# Side-chain swaps in a nanobody against a Treponema thioredoxin-like protein

The target was a thioredoxin-like fold domain-containing protein from Treponema.

Target sequence: MLVNVLTAGDDVSEKLKTYCNSLPDVDKKVMDASSDEGKSFMGAHGVSAAPMVVVLDEDGNDLLKTTDMSELEKFFS

Starting nanobody, numbered sequentially along the chain: QLQLVESGGGLVQAGGSMRLSCAASRNVRYLTVGWHRQAPGKQRELVAKIRLGRTDYADSVKGRFTISRDNTKNTVYLQMNSLKVEDTAVYYCAAALYNRPWSYWGQGTQVTVSS

Structure prediction before any mutation:
Amino acid sequence: MLVNVLTAGDDVSEKLKTYCNSLPDVDKKVMDASSDEGKSFMGAHGVSAAPMVVVLDEDGNDLLKTTDMSELEKFFS
Amino acid sequence: QLQLVESGGGLVQAGGSMRLSCAASRNVRYLTVGWHRQAPGKQRELVAKIRLGRTDYADSVKGRFTISRDNTKNTVYLQMNSLKVEDTAVYYCAAALYNRPWSYWGQGTQVTVSS
Repeated sequence: MLVNVLTAGDDVSEKLKTYCNSLPDVDKKVMDASSDEGKSFMGAHGVSAAPMVVVLDEDGNDLLKTTDMSELEKFFS
Repeated sequence: QLQLVESGGGLVQAGGSMRLSCAASRNVRYLTVGWHRQAPGKQRELVAKIRLGRTDYADSVKGRFTISRDNTKNTVYLQMNSLKVEDTAVYYCAAALYNRPWSYWGQGTQVTVSS
């Protein structure tokens, strides 16, 4: 399971990044949504806007896509 | 990938107790882990499951069986008390990603309850 954080340089992005980076026992990746890597990821996973958290399974398929901190907390706690 | 290995099965008298262990080859903190059983000639059925701190049980085992997790050992337990002959089955440990089907299975451990 891999937690991907697409950031937009705003306060919501920082909160999502801080929460996700604190999670135990899971791999994390942070990407600037305006970067080539971020744009490529957004295209591949059907993400139209940042910020966004995308949780992937081991095969790279989407488990969760959200900007909602409450939804993230329910998934991880 | 993720491997699950069951242990602790064997022969026990009715009314007795037994604890099964499911050892995972890696961290299962965010997975649903469940115990299933299959008696001879029956369909495999979910007995108990745990995710994070939430547990669910089949009606036939409520109050007798307890599922628990030790994340420091990557191990899930099934404590079985007040065992009945109808609890005789092969018990399987399984894991699932979030809301997905059970995708990881152990090879099973036999539990035999004699009168």

All structures and outcomes below were computed predictions, and none was confirmed by experiment.

## 1. Y30P

In the binder's CDR1, Y30 lay against target M1, V26 and F76 and hydrogen-bonded to the backbone of target P24. With Y30P, predicted affinity decreased sharply relative to the starting sequence, which remained the working design. The variant could not be placed reliably on the target. Proline has neither the aromatic ring nor the hydroxyl, so it probably gave up both kinds of contact, and it may also have bent the loop.

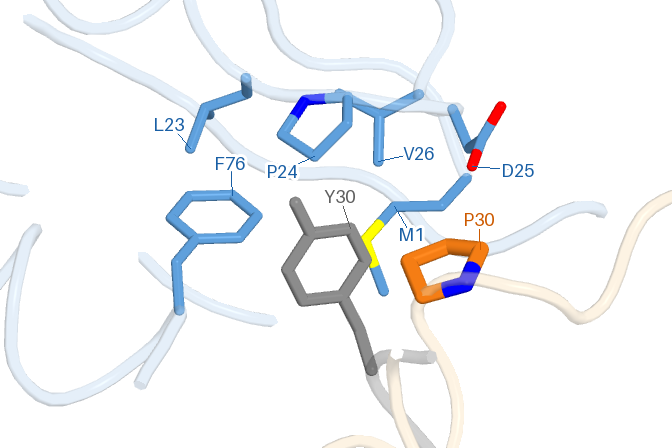
Y30P, with the old side chain in gray, the new one in orange, and target residues including M1, P24, V26 and F76 in blue. Only one of the repeated predictions is pictured each time, with dashes for its possible hydrogen bonds; the text counts only contacts that most of the models share.

## 2. R29Y

The swap R29Y replaced a CDR1 arginine that rested on target P24 and D25 and formed a salt bridge with the latter. Assessed against the target, it gave a large loss in computed affinity. No dependable binding geometry emerged. Lost charge pairing or a poor fit of the bulky ring against this target loop could have been responsible.

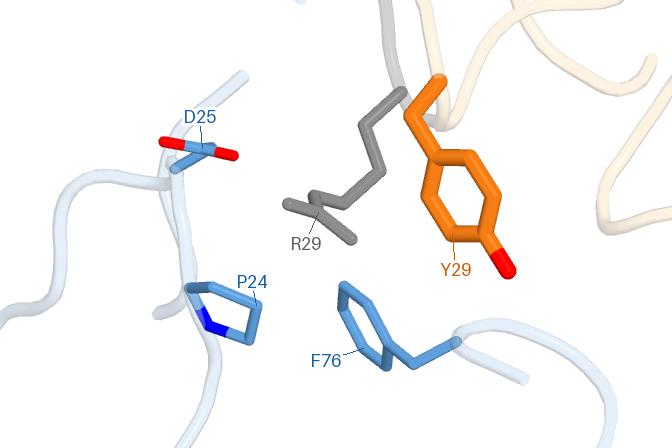
R29Y superimposed on the earlier pose, beside target P24, D25 and F76.

## 3. R100F

In CDR3, binder R100 formed a salt bridge with target D57, hydrogen-bonded to the backbone of target D62 and touched target L63. The predicted verdict on R100F was a severely impaired binder. Its position on the target became uncertain, suggesting that the starting design relied on polar contacts that phenylalanine cannot make.

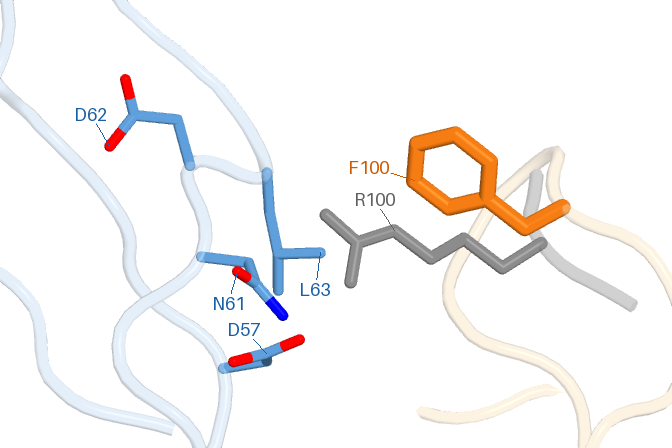
R100F near target D57, D62 and L63.

## 4. L31Y, Y98P and R100F

This variant combined L31Y in CDR1 with Y98P and R100F in CDR3. Binder L31 had no persistent contact, Y98 lay against target F75, and R100 engaged target D57, D62 and L63. Predicted affinity went up, and all three swaps entered the working design.

The new Y31 reached target M1, P98 retained target F75, and F100 kept only the packing with target L63. Elsewhere, binder Q1 gained a backbone hydrogen bond to target D59, and binder R51 bonded to the backbone of target S77. Binder R26 traded its salt bridge with target E58 for packing, while binder N27 released target D25. Since R100F alone had been damaging, its companions probably changed what position 100 needed to do, but this variant could not apportion the credit.

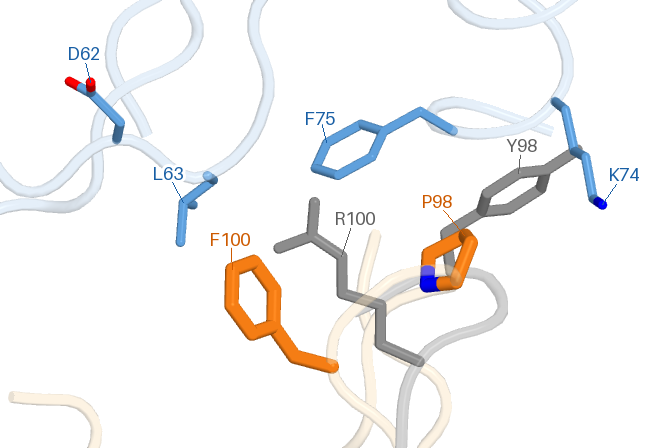
R100F and Y98P near target D62, L63, K74 and F75, with the old binder superimposed on the new pose.

## 5. W102P

The swap W102P removed a CDR3 tryptophan with no lasting target contact. Modelled affinity fell far below that of the working design. Proline made no lasting contact either, but the interface shifted. Binder Q1, Y31 and L97 lost contacts with target D59, M1 and F75, respectively, while binder R26 and Y31 gained polar contacts with target E58 and binder N27 returned to target D25. The tryptophan may have supported the shape of CDR3, or proline may have distorted it.

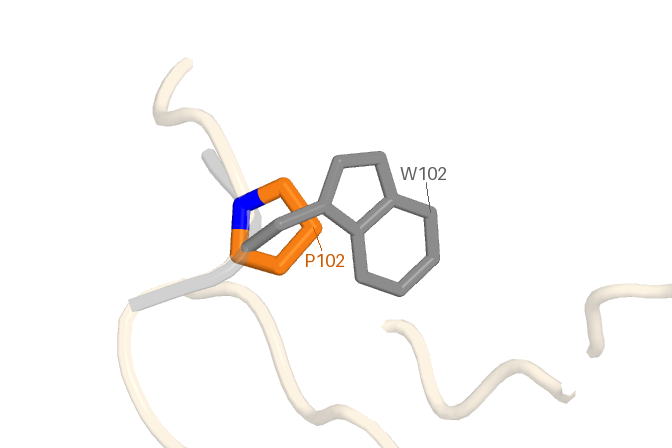
W102P, with the old binder superimposed on the new pose and no target residue close enough to draw.

## 6. R26N, Y30F and L52W

R26N and Y30F in CDR1 were joined by L52W in CDR2. Binder R26 had touched target E58, Y30 had bridged target M1, P24, V26 and F76, and L52 had met target S77. The combination brought a heavy loss in predicted affinity, and no trustworthy complex was obtained. Removing the hydroxyl that bonded to target P24 was one plausible cause and crowding by tryptophan another, but neither was isolated.

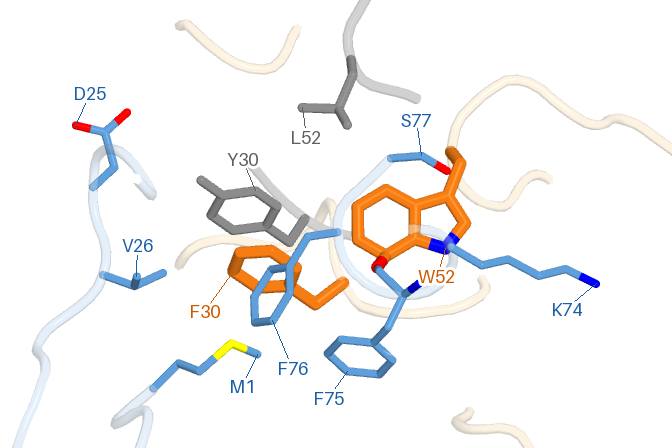
Y30F and L52W among target residues including M1, V26, F76 and S77.

## 7. Y31R, R51F and N99S

Y31R, R51F and N99S altered one residue in each binder loop. Y31 had rested on target M1, R51 had hydrogen-bonded to the target backbone at F75 and S77, and N99 had done so at L63. The result was predicted to be a much poorer binder, with no well-defined placement. Phenylalanine cannot donate arginine's hydrogen bonds, although either accompanying swap could also have done the damage.

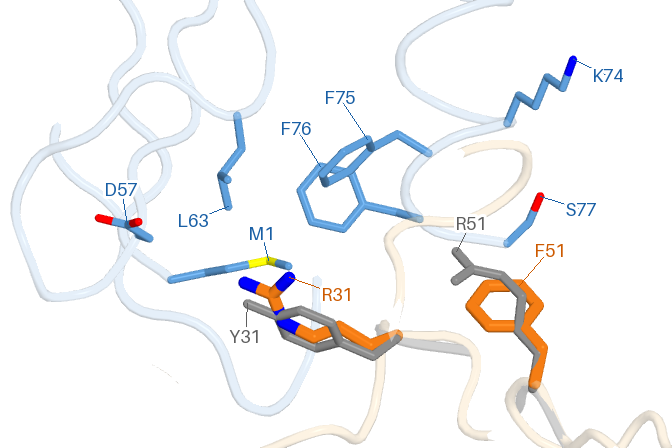
R51F and Y31R superimposed on the earlier pose, near target M1, D57, F75 and S77.

## 8. L97A

The swap L97A shortened a CDR3 leucine that contacted target M1, L63 and F75. Computed affinity rose, and the swap was carried into the working design.

A97 touched only target L63, but binder Y31 gained a hydrogen bond to target E58, and binder L2 and N27 settled against target E58 and D25, respectively. Binder R26 lost its packing with target E58, and binder N99 its bond to the target L63 backbone. The smaller side chain may have let neighbouring residues seat more favourably, outweighing its own lost contacts.

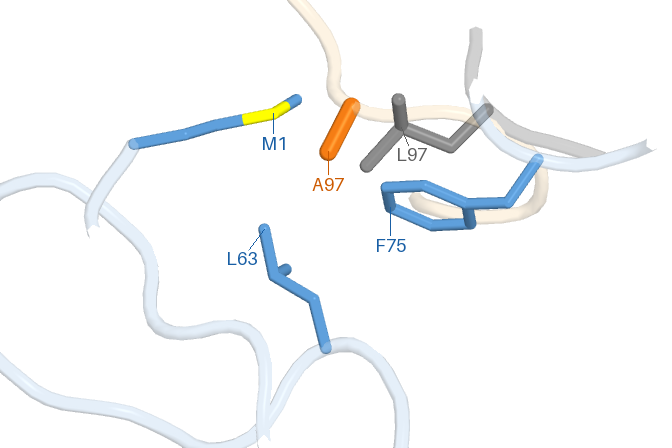
L97A beside target M1, L63 and F75.

## 9. F100R

F100R restored the original CDR3 arginine where phenylalanine lay against target L63. Predicted affinity roughly matched that of the working design, which kept F100. Arginine preserved the packing and hydrogen-bonded to the target backbone at D62 and L63, without recovering the salt bridge to target D57. In this background either side chain apparently covered target L63 adequately, and the added bonds may only have repaid the cost of taking a charge out of water.

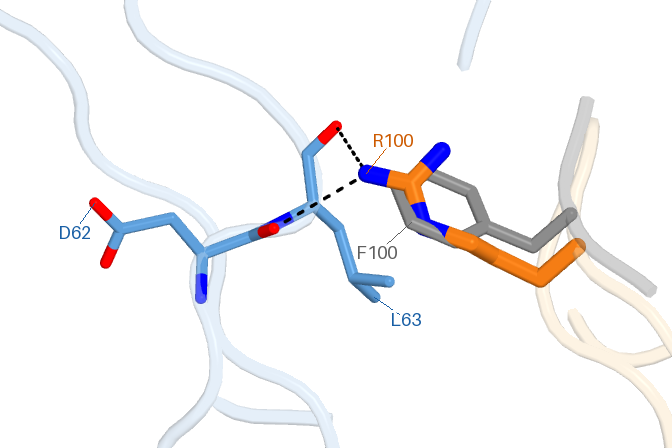
F100R beside target D62 and L63.

## 10. Y31R

Binder Y31 now lay against target M1 and E58 and hydrogen-bonded to the latter. Tested alone, Y31R produced a large loss in expected affinity. The binder had no reliable orientation, even though arginine might have paired with the nearby acidic residues. Positive charge seemed a poor substitute for a flat ring with a well-placed hydroxyl.

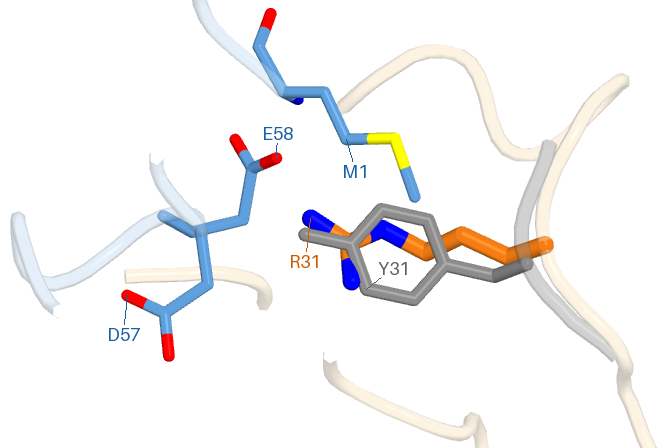
Y31R superimposed on the earlier pose, near target M1, D57 and E58.

## 11. Y31I

Y31I put a branched hydrophobic residue in place of the same tyrosine at target M1 and E58. The modelled verdict was a greatly weakened binder. Isoleucine only grazed target M1. Binder Y104 lost its hold on target E58 and binder R51 its bond to target S77, although binder R26 gained packing with target E58. Hydrophobicity alone thus appeared insufficient, and tyrosine's reach and hydroxyl probably helped to organise nearby contacts.

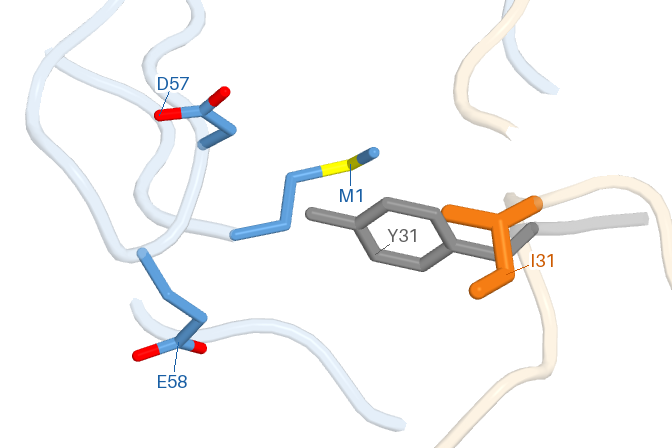
Y31I beside target M1, D57 and E58.

## 12. R29H

R29H replaced the CDR1 arginine that touched target P24 and formed a salt bridge with target D25. Predicted affinity stayed essentially flat, and R29 was retained. Histidine kept only the packing with target D25, so the salt bridge appeared dispensable here. The earlier loss with R29Y may therefore have owed more to ring size, or to the different background, than to charge alone.

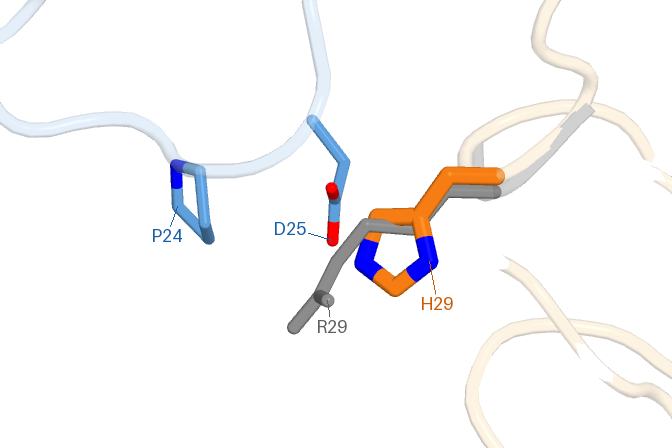
R29H beside target P24 and D25.

## 13. N27F

The swap N27F enlarged a CDR1 residue that leaned on target D25. Computed affinity was about level with that of the working design, and the swap was not adopted. Phenylalanine touched the same aspartate, while binder Y31 gained a bond to the target E58 backbone and binder R51 lost its bond to target S77. An acidic loop residue presumably offered little reward for extra hydrophobic surface.

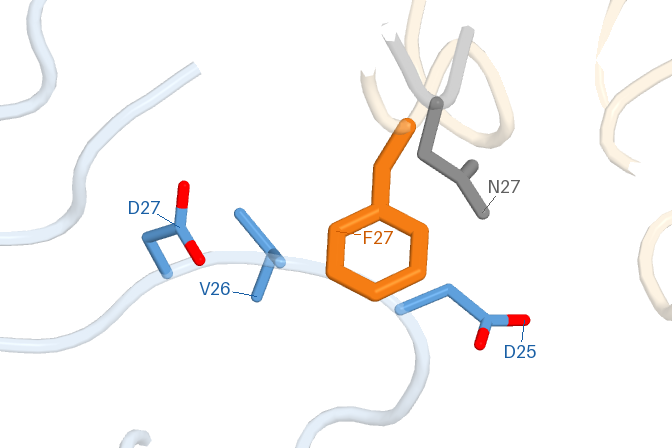
N27F near target D25, V26 and D27.

## 14. Y31K, L52F and P98W

Y31K, L52F and P98W changed the binder residues facing target M1 and E58, target S77 and target F75, respectively. Together they caused a steep loss in predicted affinity, and no credible arrangement of the complex was found. The result agreed with the other replacements of Y31, but the larger rings at positions 52 and 98 could also have interfered.

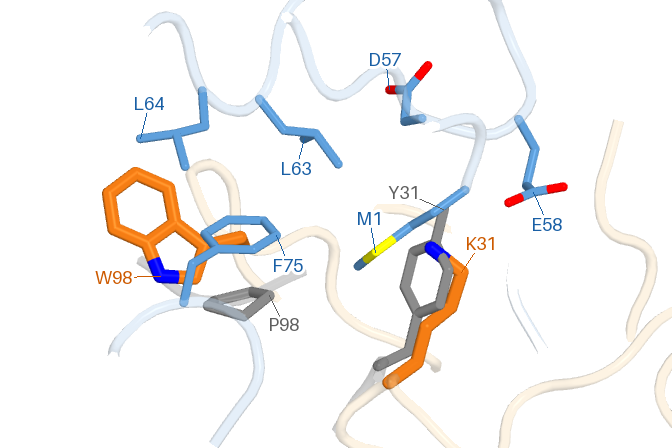
P98W and Y31K superimposed on the earlier pose, near target M1, E58, L63 and F75.

## 15. R29Y, Y30F and P98Y

This variant carried R29Y, Y30F and P98Y. Binder R29 had engaged target P24 and D25, Y30 had bonded to target P24 amid M1, V26 and F76, and P98 had met target F75. The prediction was a badly impaired binder, whose contacts could not be assigned with confidence. R29Y had already been harmful in the starting design, so the result did not establish whether the Y30 hydroxyl was needed.

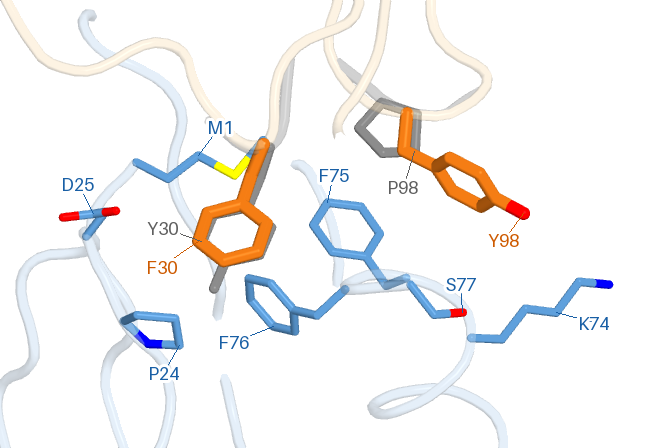
Y30F and P98Y superimposed on the earlier pose, near target M1, P24, F75 and F76.

## 16. R51Y, P98Y and F100R

R51Y was combined with the reversions P98Y and F100R. Binder R51 had bonded to the target backbone at F75 and S77, while P98 and F100 had covered target F75 and L63. Expected affinity went far down, and the binding mode was unresolved. Because F100R alone had been neutral, the likelier causes were the loss of the R51 hydrogen bonds, the loss of the proline, or both.

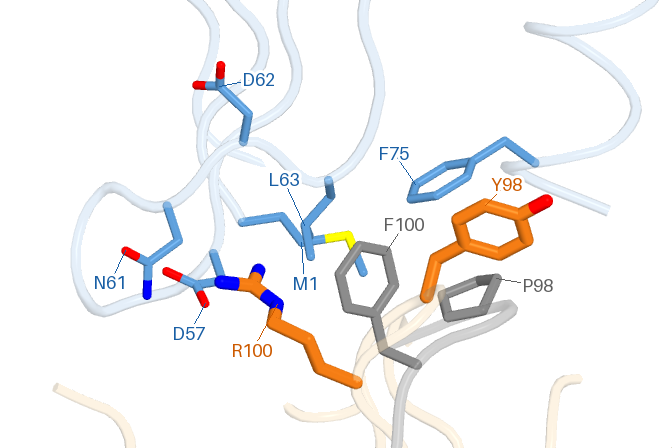
P98Y and F100R superimposed on the earlier pose, near target D57, D62, L63 and F75.

## 17. P98Y

P98Y alone returned tyrosine to the CDR3 position that rested on target F75. Predicted affinity decreased greatly relative to the working design. Tyrosine still touched target F75, and binder Y31 even gained a bond to the target E58 backbone, so the contacts did not explain the loss. Proline may have served mainly by restraining the loop in a suitable shape.

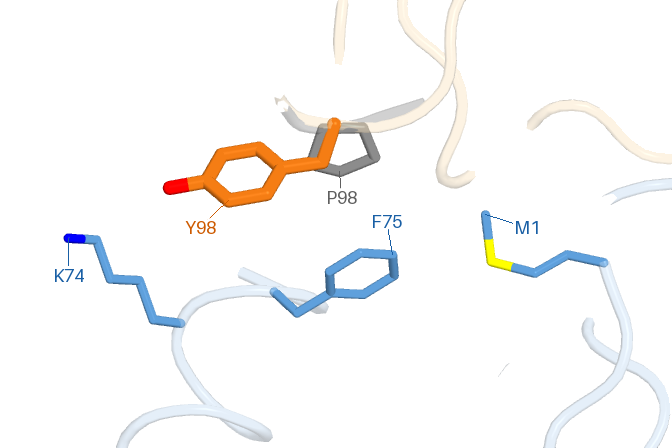
P98Y beside target M1, K74 and F75.

## 18. A97M, P98W and Y104F

A97M, P98W and Y104F all lay in CDR3. Binder A97 and P98 had touched target L63 and F75, respectively, while Y104 had lain against target E58 and D59, hydrogen-bonding to D59 and to the E58 backbone. The variant showed a major loss in computed affinity and had no convincing fit to the target. Added bulk at positions 97 and 98 and removal of the Y104 hydroxyl were all plausible causes, which could not be separated.

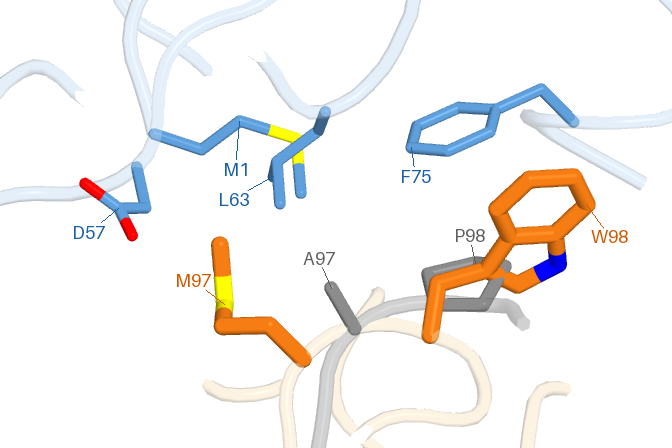
A97M and P98W near target M1, D57, L63 and F75.

## The best design and what the predictions favoured

The best design was variant 8, which carried L31Y, L97A, Y98P and R100F. It was predicted to bind far better than the starting nanobody, and its interface was modelled with confidence.

Final sequence: QLQLVESGGGLVQAGGSMRLSCAASRNVRYYTVGWHRQAPGKQRELVAKIRLGRTDYADSVKGRFTISRDNTKNTVYLQMNSLKVEDTAVYYCAAAAPNFPWSYWGQGTQVTVSS

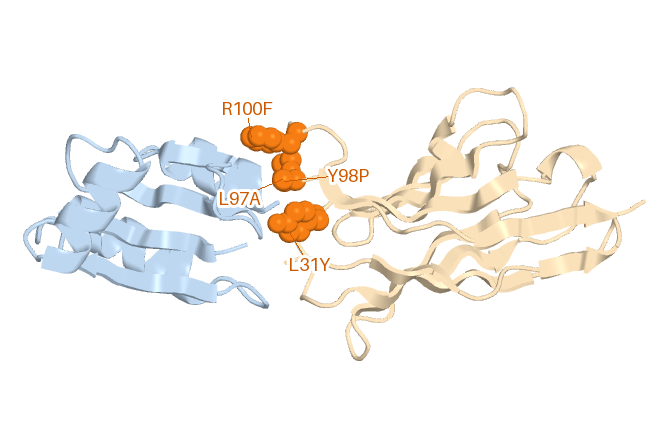
The whole final complex, with the target in pale blue, the binder in pale orange and side chains that differ from the start as orange spheres.

The predictions favoured a pair of tyrosines in CDR1, each combining packing with a hydrogen bond. Binder Y30 covered target M1, V26 and F76 and bonded to the target P24 backbone, although only proline was tried there in isolation. Binder Y31 spanned target M1 and E58, and neither arginine nor isoleucine could replace it. In CDR3, compact residues were preferred against target L63 and F75, with alanine outperforming leucine at 97 and proline outperforming tyrosine at 98.

Around this core, binder R51 and R54 hydrogen-bonded to the target's C-terminal backbone, while binder Q1, L2, R26 and Y104 engaged the acidic target loop at E58 and D59. Keeping these residues was consistent with the predictions, though none was tested alone. There was more latitude at binder positions 27, 29 and 100, which accepted phenylalanine, histidine and arginine, respectively, in the best design.

The predictions argued against proline at binder positions 30 and 102, tyrosine at 29, loss of the tyrosine at 31 and bulky residues at 97 and 98. Such preferences could depend on the surrounding sequence, since phenylalanine at 100 was damaging in the starting nanobody and acceptable once positions 31 and 98 had changed.